The target is a thioesterase domain-containing protein.

Target sequence: MSTLAIESEFCLDQGFELVDHGEGWTTLACYVRARHANRHGNAHGGLLAALLDTSMGMAVRTSGRVDNLGTASLTVNYLKPARGRIAVHARVRRCGRTLAFCEAEARNGDDDVVATASAVFAVAPGAV

Starting nanobody, numbered sequentially along the chain: EVQLVESGGGLVQAGGSLRLSCVASGIKSFNGPMAWYRQPPGNERDWVATIYEDQLRYADSVKGRFTVSRDNAKNTLYLQMNSLEPEDTATYYCWDIYRDIWGQGTLVTVSS

The two are predicted to dock like this:
Amino acid sequence: MSTLAIESEFCLDQGFELVDHGEGWTTLACYVRARHANRHGNAHGGLLAALLDTSMGMAVRTSGRVDNLGTASLTVNYLKPARGRIAVHARVRRCGRTLAFCEAEARNGDDDVVATASAVFAVAPGAV
Amino acid sequence: EVQLVESGGGLVQAGGSLRLSCVASGIKSFNGPMAWYRQPPGNERDWVATIYEDQLRYADSVKGRFTVSRDNAKNTLYLQMNSLEPEDTATYYCWDIYRDIWGQGTLVTVSS
């Protein structure tokens, strides 16, 4: 079974998990812990941005046709405070030869959307 | 509360067919990736099939015999199982991958 995996030490240190993936999409998850949160228990916006960014960036890699060279832009809308287990679903909207365009949503255990994101990644044709 | 409830399991003779259903409740939309897994007695959960939009993927052991489908208006995922073999005996679970939640499972027993 071909395996896509989280490789960034930063992401692994935060406890990001790759739940599953397919062509052009990923689902990642993270439990919001005290070290991720402000004094009120809500996730730092930067944690959510990293989870969303990682989810979308990994979705770009699921085709095997391009290398993801890095995030060119990331826009996040924070809709609700995030606590507990957060799941992020990301998908590729368009992947050209030099840019990939993605969207993602983060949801809590009550099926509330706590954040949405869009991103553009720089890409290049994959090595093999 | 988001819940997945599987149904349609039971006892069936080898060569027979069953259709499993998985109904999602407490959700606001039913449009993400979903999968079927199965757990044979005494074993780990094994992947069976995944559906997302027009992407359908199957484990080699079930290709040509099982069909995954969904009815988004009814918030329901289906697994049509034909040409059942005793090796298909397992508890079948649906998985909403979009939300990372699992159902409680439905038992399928295929007798010789």
């Amino acid at each position: 079974m071909s395996t896509l995996a989280i490789e960034s030490e930063f992401c692994l240190d935060q406890g990001f998990e790759l739940v599953d993936h397919g062509e052009g999409w990923t689902t990642l998850a993270c439990y919001v812990r005290a070290r991720h949160a402000n004094r009120h228990g809500n996730a730092h916006g930067g944690l959510l941005a990293a989870l969303l960014d990682t989810s979308m960036g990994m979705a770009v890699r699921t085709s095997g046709r391009v290398d993801n060279l890095g995030t060119a832009s990331l826009t996040v809308n924070y809709l609700k405070p995030a606590r507990g287990r957060i799941a992020v679903h990301a998908r590729v909207r368009r992947c050209g030869r030099t840019l990939a365009f993605c969207e993602a949503e983060a949801r809590n255990g009550d099926d509330d959307v706590v954040a949405t994101a869009s991103a553009v990644f720089a890409v290049a044709p994959g090595a093999v | 509360e988001v819940q997945l409830v599987e149904s349609g399991g039971g006892l069936v003779q080898a060569g027979g067919s069953l259709r499993l259903s998985c109904v999602a409740s407490g959700i606001k939309s039913f449009n993400g990736p979903m999968a079927w897994y199965r757990q044979p007695p005494g074993n780990e959960r094994d992947w069976v099939a995944t559906i997302y939009e027009d992407q359908l993927r199957y484990a080699d052991s079930v290709k040509g015999r099982f069909t995954v489908s969904r009815d988004n208006a009814k918030n329901t995922l289906y697994l049509q199982m034909n040409s059942l073999e005793p090796e298909d005996t397992a508890t079948y679970y649906c998985w909403d991958i979009y939300r990372d939640i699992w159902g409680q499972g439905t038992l399928v027993t295929v007798s010789s």

All structures and binding changes here come from a computer model's assessment of each variant's interface, not from measurement.

## Trial 1: K28H/R99H

The pair K28H/R99H comes out far behind the starting design in the prediction. Originally, K28 in CDR1 forms a salt bridge with the target's D112, and R99 in CDR3 forms another with its D111. Histidine is shorter and mostly uncharged, so it probably sustains neither bridge, though the variant cannot be placed reliably on the target. The starting design stays.

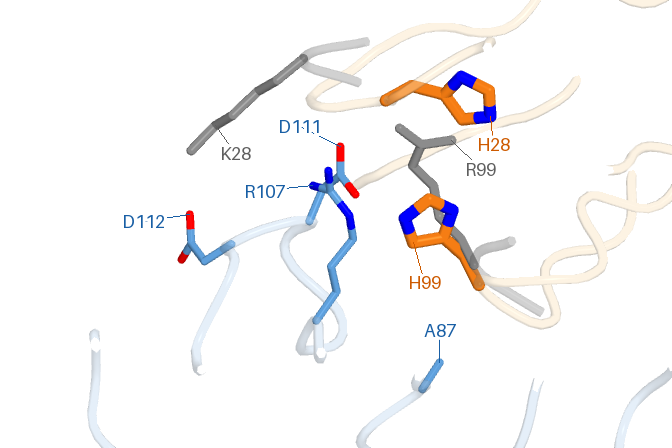
K28H/R99H laid onto the earlier pose near target A87, R107, D111 and D112, with old side chains gray, new ones orange and target residues blue. Throughout, dashed lines are the polar contacts of just the one model drawn; the text counts only contacts that most of the models share.

## Trial 2: E53D/R99N

E53D/R99N also makes a much poorer predicted binder and is dropped. E53 in CDR2 only grazes the target's R91, whereas R99 pairs with the target's D111. Losing that positive charge is a plausible cause, but there is no dependable model of the new complex to check it against.

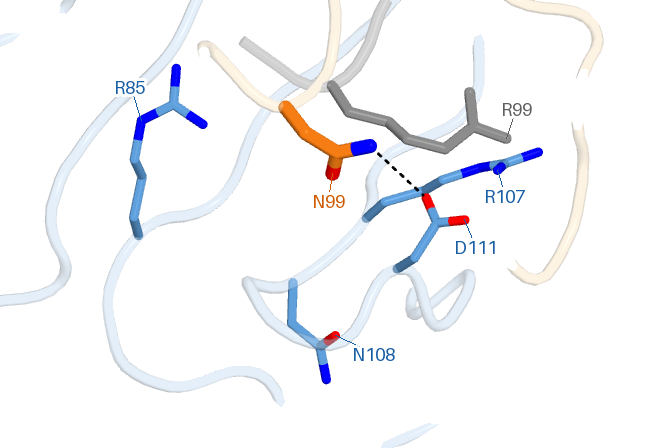
R99N beside target R85, R107, N108 and D111.

## Trial 3: G32F/Y98L

G32F/Y98L brings a large predicted gain. G32 in CDR1 has no lasting contact, while Y98 in CDR3 lies against the target's H89 and R107 and hydrogen bonds to its E105. In the variant, F32 takes over all three partners. L98 settles against the target's A87, V88 and H89, with a backbone hydrogen bond to R85.

The substitutions seem to share the work: an aromatic ring covers the old patch while leucine fits along the strand beside it. Neither can be credited alone. Although the binder's D100 loses its salt bridge to target R85, this becomes the best design so far, and both substitutions carry forward.

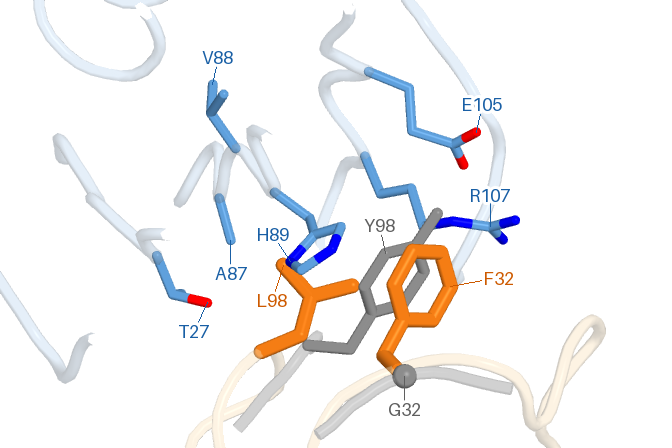
G32F/Y98L among target T27, A87, V88, H89, E105 and R107.

## Trial 4: P33E/L98Y

With P33E/L98Y, the nanobody badly underperforms the best design so far in silico, and its placement becomes uncertain. P33 in CDR1 normally rests against the rings of the target's W25 and H89, an awkward home for a charged glutamate. Restoring tyrosine at 98 may also crowd the patch that the binder's F32 now occupies.

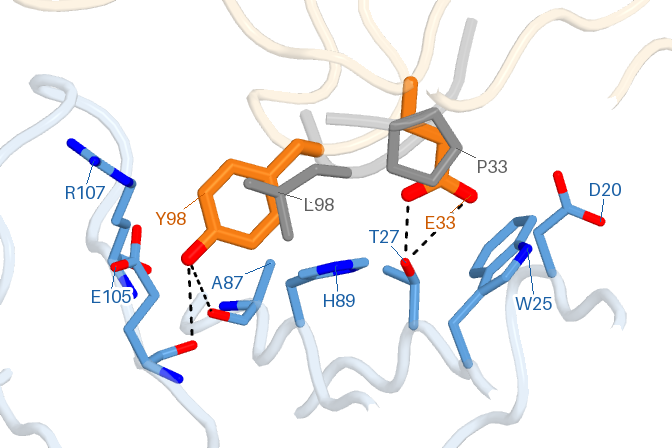
P33E/L98Y with target D20, W25, T27, A87, H89, E105 and R107.

## Trial 5: Y52F/E53I

In CDR2, Y52F/E53I is predicted to be very harmful. Y52 lies against the target's W25 and H89 and hydrogen bonds to the latter, and E53 now has a salt bridge with the target's R91. The substitutions remove both the hydroxyl and the carboxylate. No reliable complex emerges, which suggests that at least one of these polar links matters.

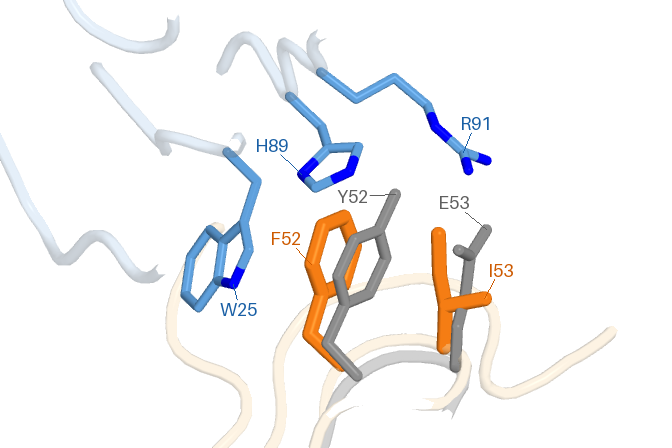
Y52F/E53I laid onto the earlier pose beside target W25, H89 and R91.

## Trial 6: W95K/D100Q

The CDR3 pair W95K/D100Q comes out behind in the prediction. W95 covers the target's V19 and D20, but K95 finds no stable partner, despite the nearby acid. Q100 gains contact with the target's V19 and R85, while the binder's I97 loses touch with target T27. The glutamine apparently cannot make up for a broad aromatic surface.

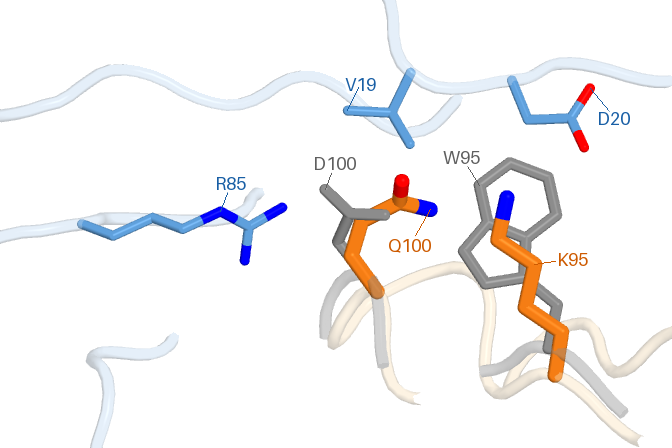
W95K/D100Q near target V19, D20 and R85.

## Trial 7: E53W/Q55L

E53W/Q55L produces a large predicted loss. Before the change, E53 pairs with the target's R91, and Q55, also in CDR2, hydrogen bonds to the backbone of the target's E23. The hydrophobic replacements are ill suited to these polar jobs, which may be why the model finds no convincing way to seat the variant.

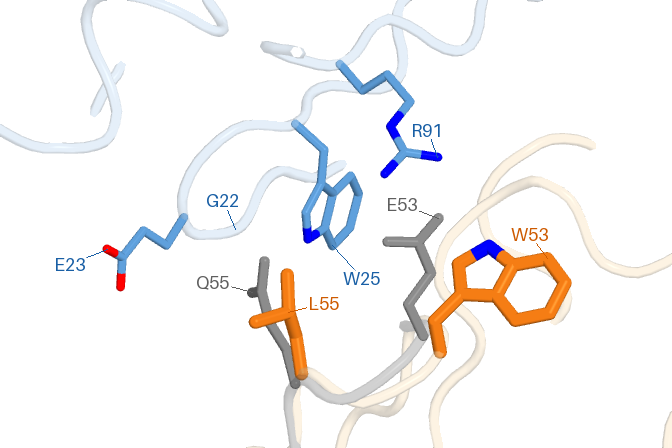
E53W/Q55L laid onto the earlier pose near target G22, E23, W25 and R91.

## Trial 8: E53L/I97A

The E53L/I97A variant is a far poorer predicted binder. L53 merely brushes the target's R91, so the salt bridge is gone. In CDR3, A97 gives up isoleucine's contacts with the target's D20 and T27 and gains a backbone hydrogen bond to its R85. Lost charge pairing and lost side-chain contact could both contribute.

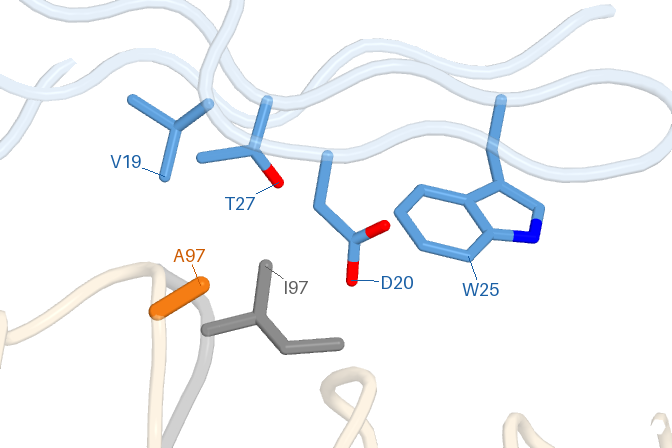
I97A beside target V19, D20, W25 and T27.

## Trial 9: I27V/I97P

I27V/I97P outperforms the best design so far in silico, and both substitutions carry forward. Binder position 27, in CDR1, only skims the target's D111 with either side chain. P97 keeps the contact with target D20, while the contact with target T27 passes to the binder's L98. Proline may stiffen CDR3 in a useful shape, but the contacts change little and do not separate the two substitutions.

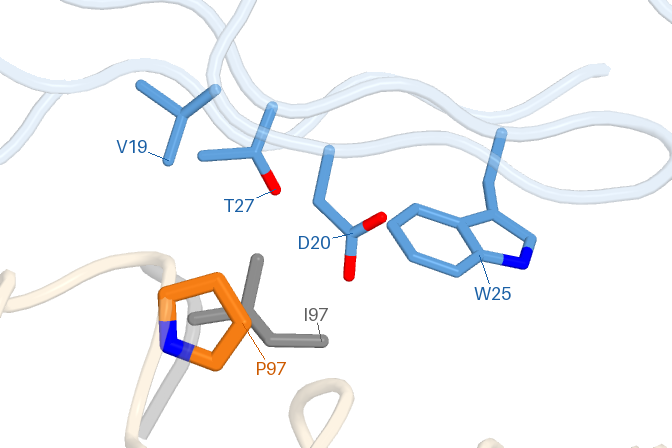
I97P beside target V19, D20, W25 and T27.

## Trial 10: E53D/Q55E

E53D/Q55E is predicted to be harmful. D53 still forms a salt bridge with the target's R91, and E55 retains glutamine's hydrogen bonds to the target's W25 and E23 backbone. Elsewhere, the binder's Y52 gains a hydrogen bond to R91, and its L98 loses contact with target V88. These shifts explain little, though a shorter reach at 53 or a new negative charge beside E23 could be costly.

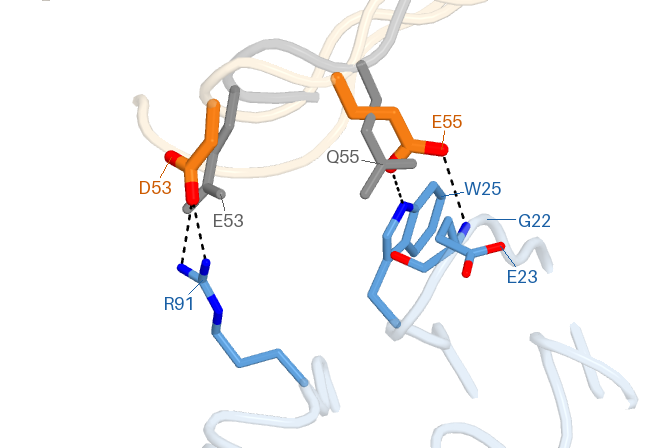
E53D/Q55E with target G22, E23, W25 and R91.

## Trial 11: R99N/D100A

R99N/D100A falls behind in the prediction. N99 loses arginine's salt bridge and scarcely reaches the target's D111, while position 100 remains peripheral. The binder's W95 and L98 also shed contacts. R99 sits near a like charge, the target's R107, but its link to D111 seems to be worth that repulsion.

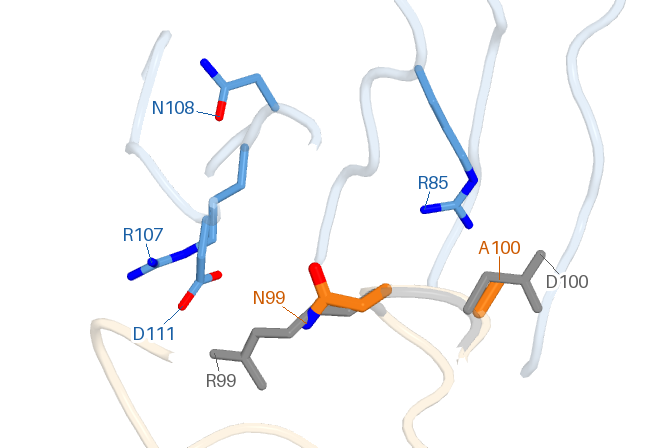
R99N/D100A near target R85, R107, N108 and D111.

## Trial 12: S29A/R99N

For S29A/R99N, the predicted loss is large. In CDR1, A29 gives up serine's faint contacts with the target's R107 and D111. N99 hydrogen bonds to the D111 backbone in place of the salt bridge. The binder's unchanged K28 also loses its hold on target D111 and D112. Losing both charge pairs with this acidic loop may explain why the drop exceeds that in trial 11.

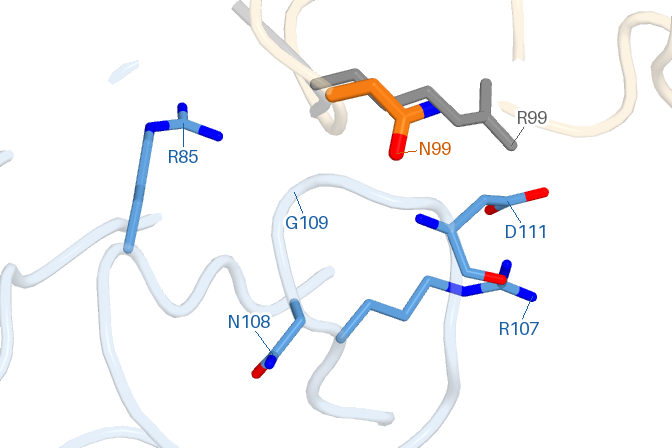
R99N with target R85, R107, N108, G109 and D111.

## Trial 13: Q55E/R99N

Q55E/R99N underperforms in silico. E55 keeps both hydrogen bonds but sits less snugly against the target's E23, and N99 again lacks the bridge to target D111. The binder's L98 also slips away from the target's T27 and V88. Both substitutions have appeared in other unfavorable pairs, so either could be responsible.

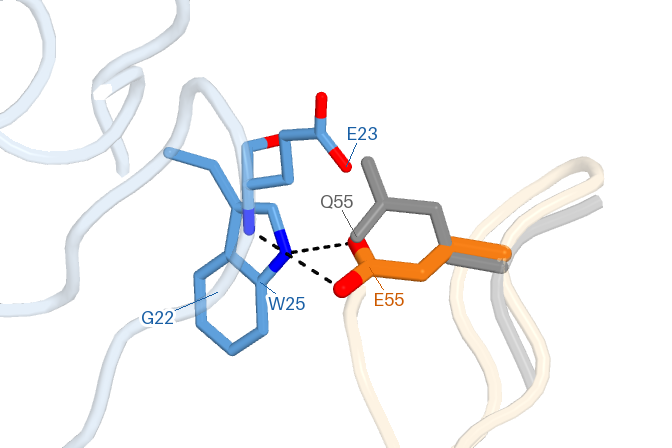
Q55E beside target G22, E23 and W25.

## Trial 14: S29A/E53D

The conservative pair S29A/E53D gives a poorer predicted binder. A29 loses only glancing contacts, and D53 preserves the salt bridge with the target's R91, so the contacts offer no clear explanation. Alongside trials 2 and 10, the result hints that glutamate's extra length is useful, though E53D is never tested alone.

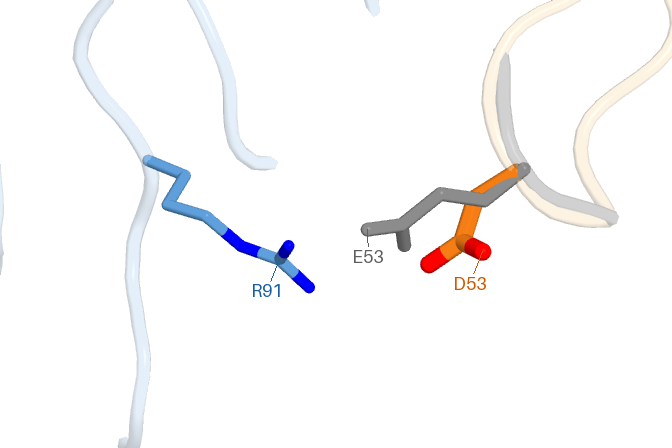
E53D next to target R91.

## Trial 15: Y52L/L98M

Y52L/L98M comes out behind in the prediction. L52 still touches the target's W25 and H89 and also reaches R91, but cannot make tyrosine's hydrogen bond. M98 keeps most of leucine's partners, trading the target's T27 for R107, while the binder's F32 loses contact with target E105. The missing hydrogen bond may matter, or methionine may intrude on F32's patch.

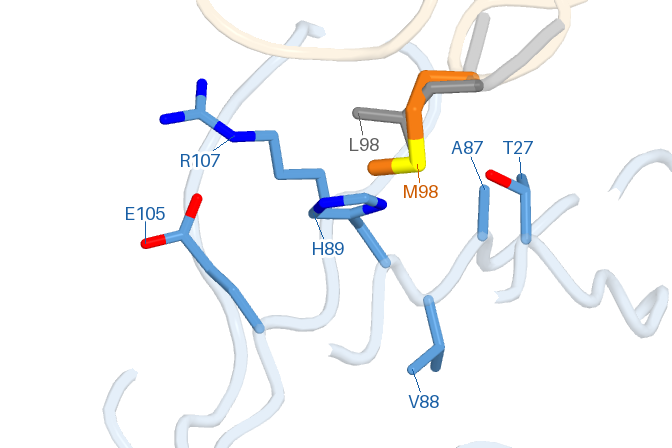
L98M among target T27, A87, V88, H89, E105 and R107.

## Trial 16: F32P/Q55P

F32P/Q55P is predicted to be severely harmful. It removes the ring that covers the target's H89, E105 and R107, along with the amide that bonds to its E23 and W25. The prolines could also distort CDR1 and CDR2, but the modelled complex is too uncertain to tell.

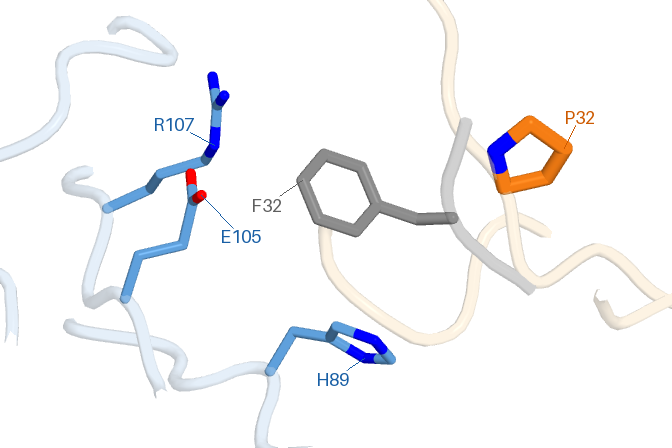
F32P laid onto the earlier pose near target H89, E105 and R107.

## Trial 17: T50F/R99K

T50F/R99K leads to a steep predicted loss, with no trustworthy placement on the target. T50 in CDR2 lightly touches the target's W25, and there may be no room for phenylalanine there. K99 keeps the positive charge but lacks the flat, forked head that arginine offers target D111. The two effects cannot be separated.

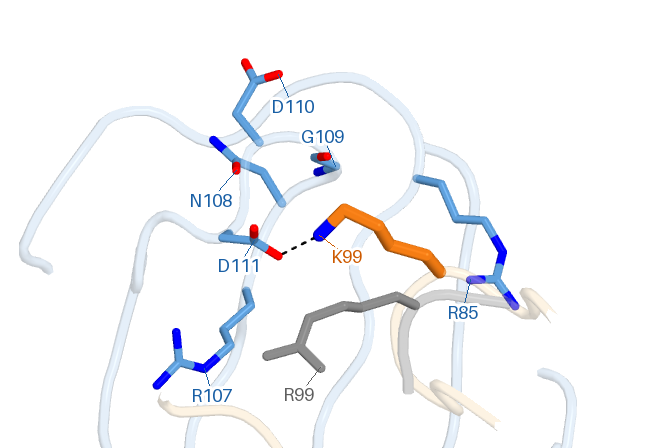
R99K with target R85, R107, N108, G109, D110 and D111.

## Trial 18: Q55E/R57S

The CDR2 variant Q55E/R57S underperforms in silico. This time E55 loses its hold on the target's E23 and W25, and S57 gives up arginine's slight contact with the target's D20 and H21. Since E55 keeps its hydrogen bonds in trials 10 and 13, R57 may help position this loop or offset the added charge.

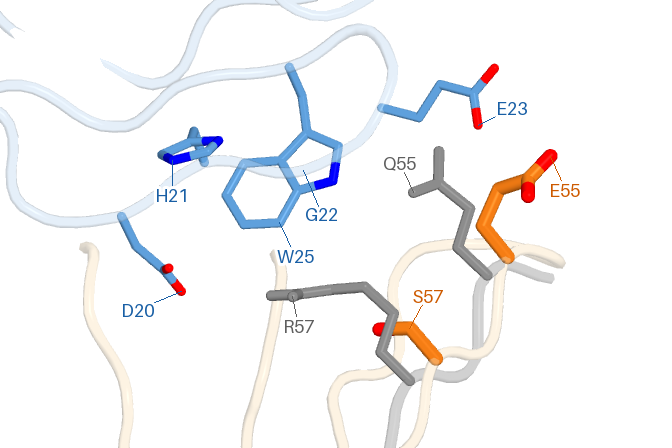
Q55E/R57S near target D20, H21, G22, E23 and W25.

## Trial 19: S29T/Y52D

S29T/Y52D lands far behind in the prediction, leaving the binding geometry unresolved. S29T is a mild change at the interface's edge, whereas Y52D puts a small charged group where a ring lay against the target's W25 and H89. That makes Y52D the likelier cause.

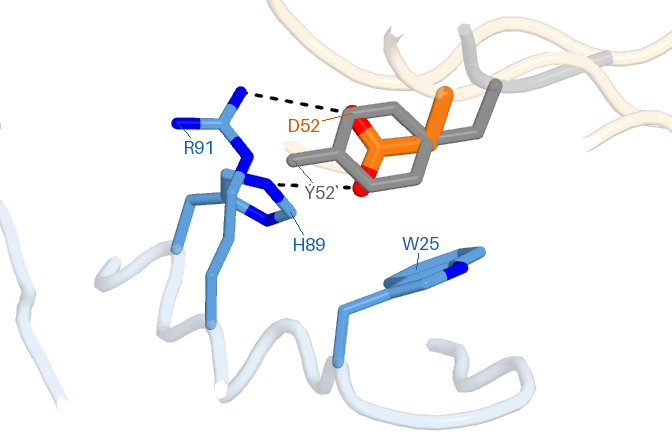
Y52D beside target W25, H89 and R91.

## What this target wants

The best design overall comes from trial 9 and carries I27V/G32F/I97P/Y98L. It is a far better predicted binder than the start, with moderate confidence in its modelled interface.

Final sequence: EVQLVESGGGLVQAGGSLRLSCVASGVKSFNFPMAWYRQPPGNERDWVATIYEDQLRYADSVKGRFTVSRDNAKNTLYLQMNSLEPEDTATYYCWDPLRDIWGQGTLVTVSS

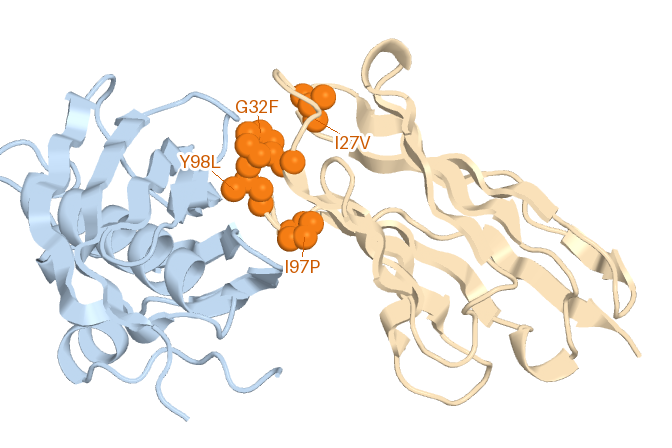
The final complex, with the target pale blue, the binder pale orange and the side chains that differ from the start as orange spheres.

The predictions favor aromatic and nonpolar side chains over the target's strands. The binder's F32, P33, Y52 and L98 surround target H89, with Y52 adding a hydrogen bond, while W95 and P97 cover the target's V19 and D20 region. The largest predicted gain pairs a ring at 32 with a compact aliphatic side chain at 98.

Around this core, the predictions favor matched polar partners: glutamate at 53 for the target's R91, neutral glutamine at 55 for its E23 and W25, and positive K28 and R99 for its acidic D111 and D112 loop.

Because substitutions always come in pairs, advice on single positions remains an inference. Still, the predictions argue against putting charges at 33, 52 or 95, making 53 or 55 hydrophobic, or replacing R99. Even the conservative E53D and Q55E appear only in poorer predicted binders.